Client: RsfS, the bacterial ribosomal silencing factor, has a single tryptophan in this sequence, set in a strand. How does a nanobody fare against the surface around it?

The target sequence is MDTEQLLKTITSVIEDLKGLEVLSINVENKNAFADYMVLCHGTSSAHVKGISDKIGLTLKKEHLLPLGVEGYNEGQWVLMDYDAVIVHIFTESIRDAYQLEDLYKTTVNRDEPCEKSE

The starting nanobody is QVQLVESGGGPVEAGGSLRLSCAASGRTSKIGIDAWFRQAPGKEREFLSVLLWWLDATSIADSVKGRFTMSRDPAKITVYLQMNGLKPEDTAVYYCAATQRPRGGNARPPEAYDDWGQGTQVTVSS

Folding the sequences together gives this model.
């Protein structure tokens, strides 16, 4: 599965499960170990875990396992490492508590923003 | 476990600049968070900045915004704290901290971090 297919599969699963504020960021020139970051949040820990579960199951059917998964037990900020794509799924409260809204708006600090704002 | 060693501290005159370095060894995670804290005598550790390793993006505490900047080495083994316009109030032991996996809760409390350096002293004279 190439990177574009992987990205589309992940983002499609997130959208199907009603993940919120989905953001795909090209980090090839800013991050030596991934091509894309996919960010979203869920409305609860259960929602976050459900999104993570569905991503894992969907890609397992394609014979792709993550290199690592972090934060699943707490369900507050789950990270799934698919090598070329790293997925971040967090609760809205984590976004607020860490002031991640500023990071979203400045994720590419000196970069041109993607075509869609925010 | 990540082992952290701070350097670059020392005496500096008010208005001066210092660049602190934190060398990390044993880092294997692509998904870690690094931070700088400081502790003045008799005070609690104060959060200064955090870097989300996976985005090469930073957030700076309001108390030092505009004067301090956090960055990392493109080789991903060293983080820096550039400190400009130093004041006597900045006198403290400066610590770098890291976690190789995100945890729930707030990145500002020291409890969010698994690994700590020994600290480097910064002394700003008037």
């Amino acid at each position: 599965m190439d990177t574009e297919q992987l990205l589309k599969t992940i983002t499609s699963v997130i959208e199907d499960l009603k993940g919120l504020e989905v953001l795909s960021i090209n980090v090839e020139n800013k991050n030596a170990f991934a091509d894309y970051m996919v960010l979203c949040h869920g409305t609860s820990s259960a929602h976050v875990k459900g999104i993570s579960d569905k991503i894992g199951l969907t890609l397992k059917k394609e014979h792709l396992l993550p290199l690592g998964v972090e934060g699943y037990n707490e369900g507050q900020w789950v990270l799934m490492d698919y090598d070329a794509v790293i997925v971040h799924i967090f609760t809205e409260s984590i976004r607020d508590a860490y002031q991640l809204e500023d990071l979203y708006k400045t994720t590419v600090n000196r970069d041109e923003p993607c075509e869609k704002s925010e | 476990q990540v082992q952290l060693v701070e350097s670059g501290g020392g005496p500096v005159e008010a208005g001066g600049s210092l660049r602190l370095s934190c060398a990390a060894s044993g880092r294997t995670s692509k998904i870690g968070i690094d931070a700088w804290f400081r502790q003045a005598p008799g005070k609690e550790r104060e959060f200064l900045s955090v870097l989300l390793w996976w985005l090469d993006a930073t957030s700076i505490a309001d108390s030092v915004k505009g004067r301090f900047t956090m960055s990392r080495d493109p080789a991903k083994i060293t983080v820096y704290l550039q400190m400009n316009g130093l004041k006597p109030e900045d006198t403290a032991v400066y610590y770098c901290a890291a976690t190789q996996r995100p945890r729930g809760g707030n990145a500002r409390p020291p409890e969010a971090y698994d690994d700590w350096g020994q600290g480097t002293q910064v002394t700003v004279s008037s």

Consultant: The model cannot place that nanobody on the target with any confidence. All the structures and outcomes we discuss are predictions, and none is an experimental measurement. Numbering runs sequentially along each chain, without an antibody scheme. Each mutant is compared with the parent sequence, meaning the best design up to that point.

Client: What does A107L do, in CDR3?

Consultant: It ranks worse, so the binder keeps Ala107. Leucine offers more hydrophobic surface than alanine, but neither version settles into a reliable pose, which leaves no contacts to explain the difference.

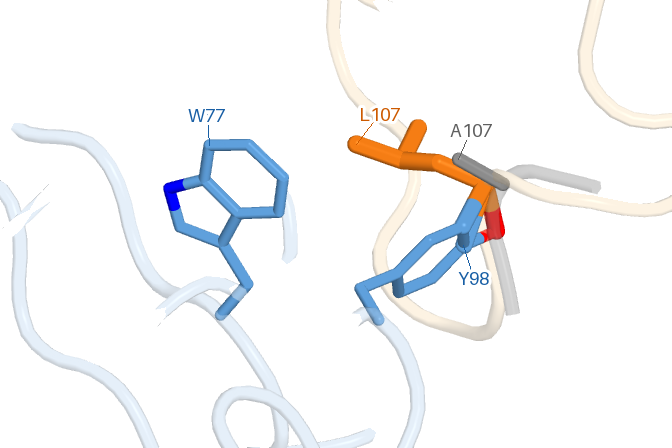
A107L is shown near target Trp77 and Tyr98, with the old side chain gray, the new one orange and the target's residues blue. Here and below, any dashes link polar atoms that lie close in one sampled model; the description keeps to bonds found in a majority of the models.

Client: How about W54A+G104P, in CDR2 and CDR3?

Consultant: This mutant is far more likely to bind, by the model, and becomes the parent sequence. A credible pose now appears. Binder Ala54 lies in light contact with target Asn31, Met37, Leu79 and His88, while binder Pro104 rests against target Gln76 and Ile94.

Removing the bulky tryptophan may let CDR2 approach the target's strands, and replacing flexible glycine with proline may hold CDR3 in a useful shape. The swaps arrive together, so neither can take the credit alone.

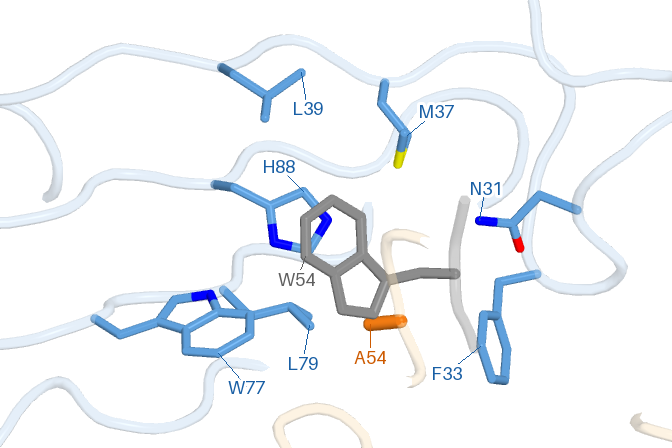
W54A is shown with target Asn31, Phe33, Met37, Leu39, Trp77, Leu79 and His88.

Client: And I33L+Y113F, in CDR1 and CDR3?

Consultant: The predicted effect is strongly negative, and both swaps are dropped. Binder Ile33 touches two target aromatics, Trp77 and Tyr98, whereas leucine keeps only Tyr98. Binder Tyr113 grazes Tyr98, and phenylalanine, lacking the hydroxyl, makes no lasting contact. Binder Val50 also loses Tyr98, and Pro104 loses target Ile94. Both swaps look conservative, but moving a branch or removing a hydroxyl may be enough to loosen this cluster.

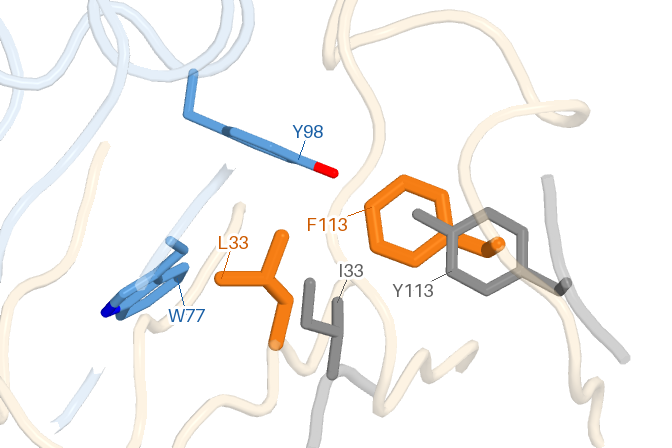
I33L and Y113F are shown with target Trp77 and Tyr98.

Client: What comes of G105E+A107P, both in CDR3?

Consultant: It is a poorer predicted binder, so the parent sequence stands. Binder Gly105 skims target Ser93 and Ala97 on a helix, and glutamate instead brushes Ala97 and Tyr98, finding no partner for its charge. Binder Ala107 sits against Ala97 and Tyr98, but proline retains just Tyr98.

Elsewhere, the hydrogen bond from binder Ser59 to target Gln99 goes, as do the contacts of Val50 with Tyr98 and Pro104 with Ile94. A stiffer loop may follow the helix less well, though either swap could be responsible.

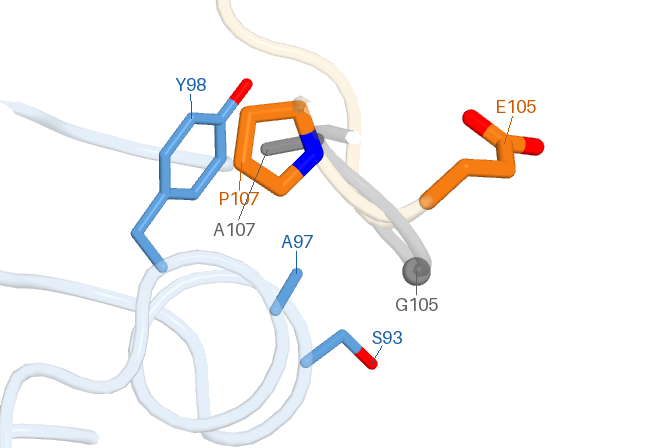
G105E and A107P are shown with target Ser93, Ala97 and Tyr98.

Client: What about A54L+L55Y in CDR2?

Consultant: That pair is predicted to be highly deleterious and is discarded. In the parent sequence, Ala54 sits lightly on the target while Leu55 nestles among target Met37, Leu39, Trp77, His88 and Leu100. With both enlarged, the model no longer finds a dependable pose. Crowding is a plausible cause, and tyrosine also brings a polar hydroxyl to a largely hydrophobic patch.

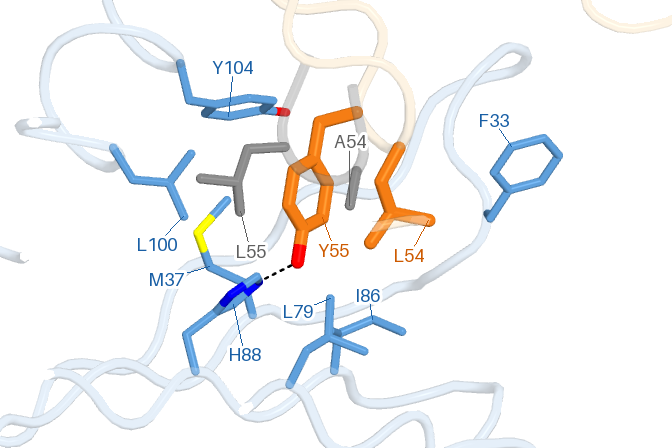
A54L and L55Y are shown with target Phe33, Met37, Leu79, Ile86, His88, Leu100 and Tyr104.

Client: How does P102L turn out, in CDR3?

Consultant: It ranks far worse, and Pro102 stays. The binder's proline lies against both Trp77 and Tyr98 of the target, but leucine reaches only Trp77. The backbone hydrogen bond from binder Arg103 to Tyr98 disappears, along with the contact between Pro104 and Ile94. Proline rings suit aromatic faces and restrain the backbone, so leucine probably gives up both fit and loop shape.

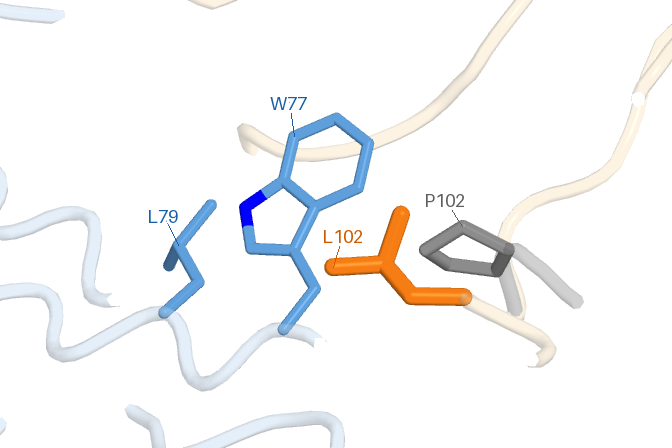
P102L is shown with target Trp77 and Leu79, with the old binder laid onto the new pose.

Client: Where does G105R+A107P land?

Consultant: The mutant is much less likely to bind, by the model, and is set aside. Binder Arg105 meets target Gln76 in place of glycine's slight contacts with Ser93 and Ala97, while Pro107 keeps Ala97 and Tyr98.

The pose shifts. Binder Arg103 now leans on target Trp77 and hydrogen-bonds to its backbone, and Pro104's backbone bonds to Tyr98. But in CDR1, Ser29 and the backbone of Lys30 lose their hydrogen bonds to target Glu70, and Ile31 leaves Trp77. The new CDR3 contacts apparently cannot make up for what CDR1 gives away.

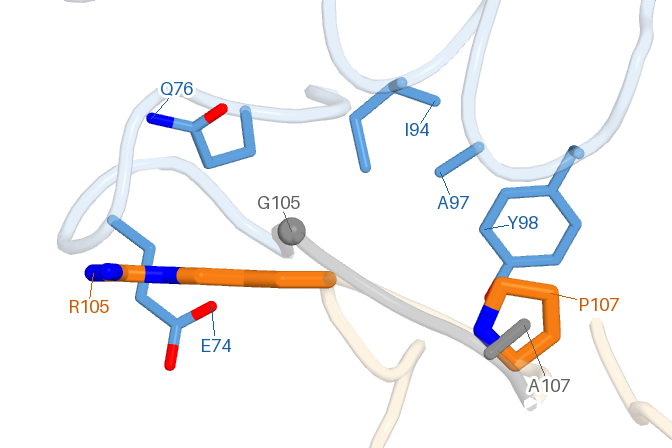
G105R and A107P are shown with target Glu74, Gln76, Ile94, Ala97 and Tyr98, with the old binder laid onto the new pose.

Client: What does the model make of I33M?

Consultant: It is a much poorer predicted binder, so isoleucine remains. Methionine keeps target Tyr98 and loses Trp77, just as leucine does, and here no second swap clouds the comparison. All three side chains are hydrophobic, which suggests that shape decides the matter. Isoleucine branches right next to the backbone, and that may be what lets it touch both rings.

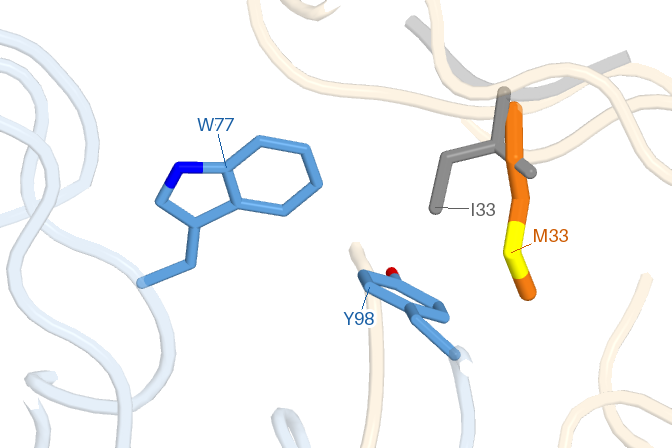
I33M is shown with target Trp77 and Tyr98.

Client: And Y113L?

Consultant: The predicted effect is negative, and the swap is not kept. The binder's tyrosine only just reaches target Tyr98, and leucine has no persistent contact with the target. Pro104 again parts from Ile94. Since phenylalanine also misses Tyr98, tyrosine's full length may matter, or it may support the CDR3 loop. So light a contact is only a partial explanation.

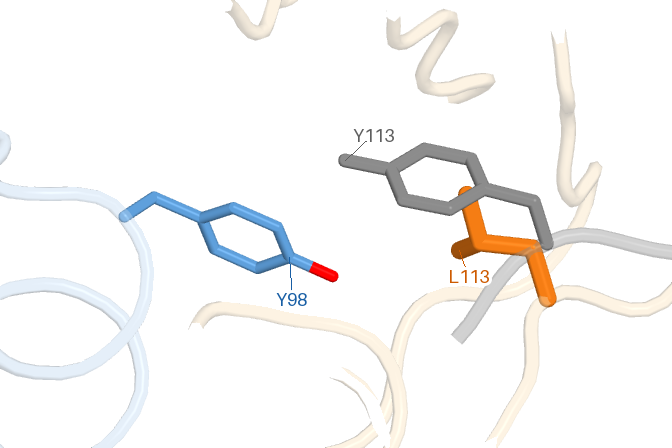
Y113L is shown with target Tyr98.

Client: What happens with I31V in CDR1?

Consultant: It is predicted to be beneficial, and this mutant becomes the parent sequence, carrying W54A+G104P+I31V. Binder Ile31 contacts target Trp77 and Leu79. Valine keeps both, and also sits against target Glu70 and forms a backbone hydrogen bond to it. Being one carbon smaller, it may let CDR1 settle closer to the strand.

There are costs: binder Leu55 loses Trp77, Arg103 loses its backbone bond to Tyr98, and Pro104 loses Ile94. Those contacts therefore seem dispensable, which cautions against blaming earlier setbacks on them alone.

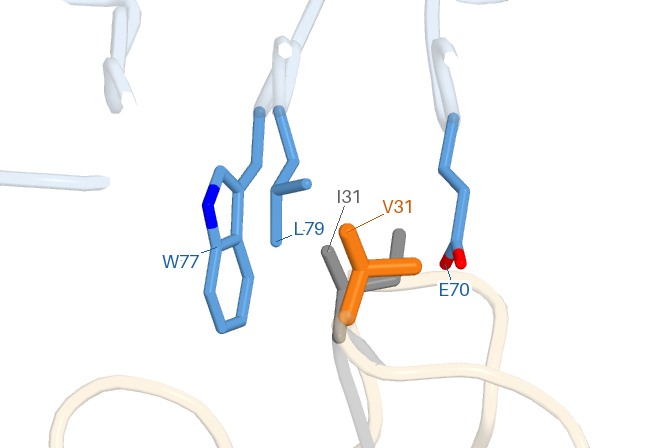
I31V is shown with target Glu70, Trp77 and Leu79.

Client: How does A112N compare, in CDR3?

Consultant: It ranks far worse, and alanine is retained. Neither side chain has a sustained contact with the target, so the interface does not explain this. A larger, polar residue might disturb how the loop folds, but that is conjecture.

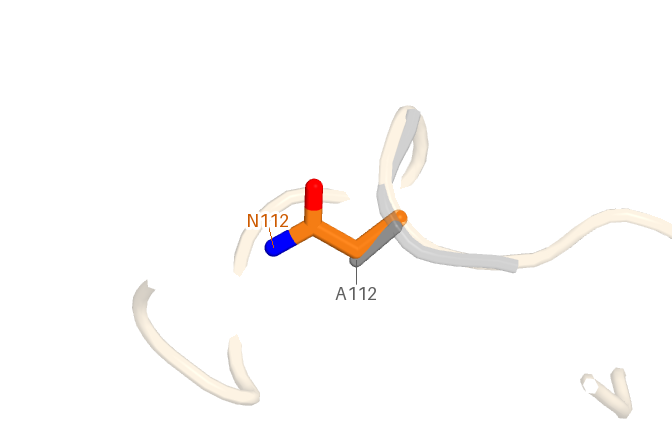
A112N is shown, with no target residue close enough to be drawn.

Client: What about R101P+A107P?

Consultant: By the model, this CDR3 mutant is far less likely to bind, and neither swap is carried forward. Binder Arg101 forms a salt bridge with Glu74 in a target loop. Proline still touches that glutamate but cannot pair with its charge. Pro107 adds target Ala97 to the Tyr98 contact that alanine has, while binder Ile33 loses Trp77.

The missing salt bridge is a reasonable suspect. However, every mutant so far with Pro107 ranks below its parent sequence, and that swap never appears alone.

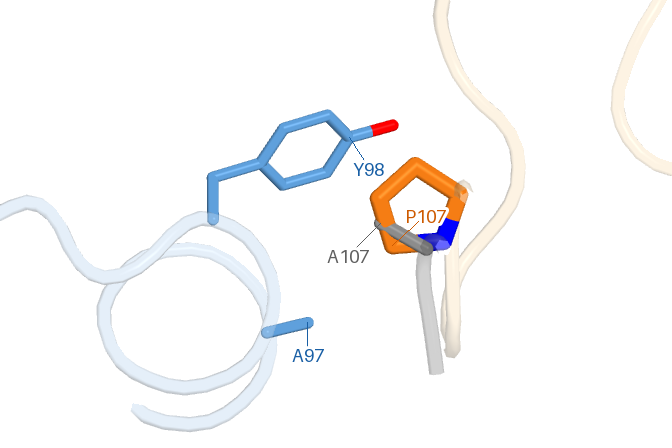
A107P is shown with target Ala97 and Tyr98.

Client: What is the verdict on L55F in CDR2?

Consultant: The predicted effect is strongly negative, so Leu55 stays. Leucine fits against target Met37, Leu39, His88 and Phe90. Phenylalanine keeps all four and adds Trp77 and Leu103, and binder Pro102 regains Tyr98. Yet the neighbouring Ala54 loses its backbone hydrogen bond to target Asn31.

The ring may be propping CDR2 out of position, which would also fit the result with tyrosine here. Touching more residues does not guarantee a better fit.

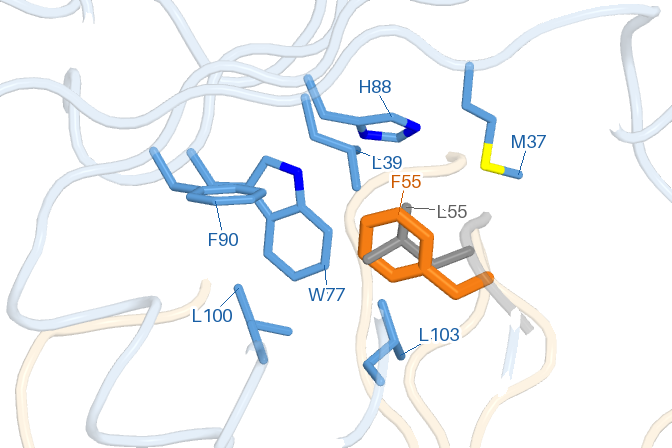
L55F is shown with target Met37, Leu39, Trp77, His88, Phe90, Leu100 and Leu103.

Client: And P104K in CDR3?

Consultant: It is predicted to be severely deleterious, and the proline is kept. Binder Pro104 rests on target Gln76, and with lysine the model cannot settle on a pose. Lysine is long, charged and lacks proline's backbone restraint. This supports the idea that Pro104 shapes the loop, though it does not tell us how much Ala54 contributes.

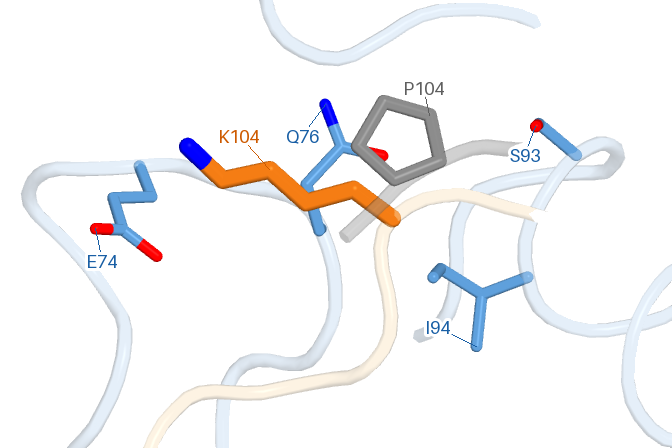
P104K is shown with target Glu74, Gln76, Ser93 and Ile94, with the mutant laid onto the parent sequence's pose.

Client: What does G105I+N106S do in the same loop?

Consultant: It makes a far poorer predicted binder, leaving the parent sequence unchanged. The nanobody adopts a different pose. Where Gly105 skims target Ser93 and Ala97, Ile105 lies against target Glu70 and hydrogen-bonds to it through its backbone. Neither asparagine nor serine at binder position 106 holds a contact.

Glutamate, arginine and isoleucine at 105 all appear in lower-ranked mutants, so the loop may need glycine's small size or flexibility. Each comes with a second swap, so that remains an inference.

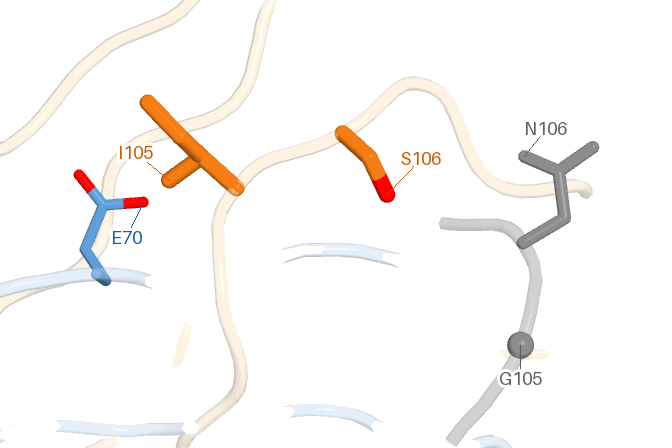
G105I and N106S are shown with target Glu70, with the old binder laid onto the new pose.

Client: Which design is best overall?

Consultant: The one carrying I31V+W54A+G104P. It ranks far better than the start, although its predicted interface is only moderately confident.

Its sequence is QVQLVESGGGPVEAGGSLRLSCAASGRTSKVGIDAWFRQAPGKEREFLSVLLWALDATSIADSVKGRFTMSRDPAKITVYLQMNGLKPEDTAVYYCAATQRPRPGNARPPEAYDDWGQGTQVTVSS

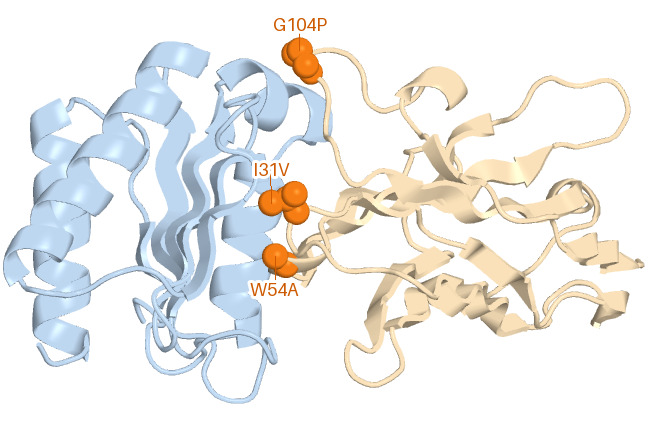
The whole final complex is shown with the target pale blue, the binder pale orange and the side chains that differ from the start as orange spheres.

Client: So what does this target want from a binder?

Consultant: The predictions favor compact hydrophobic side chains around target Trp77 and Tyr98. Binder Ile33 and Leu52 touch both rings, Val31 and Pro102 meet Trp77, and Val50 and Ala107 meet Tyr98. In CDR2, they favor leucine at 55 against target Met37, Leu39, His88 and Phe90, beside a small Ala54, with Trp53 on target Phe33.

Polar contacts surround that core. Binder Ser29 and the backbones of Lys30 and Val31 hydrogen-bond to target Glu70, while Ala54's backbone and framework Arg72 bond to target Asn31. Binder Lys30 and Arg101 supply positive charges for target Asp81 and Glu74, respectively.

In CDR3, the predictions favor prolines at 102 and 104, Ala112, Tyr113 and, less certainly, Gly105 and Ala107. They argue against aromatic rings at 55, leucine or methionine at 33, and swaps that gain contacts at the price of the hydrogen bonds to Glu70 or Asn31.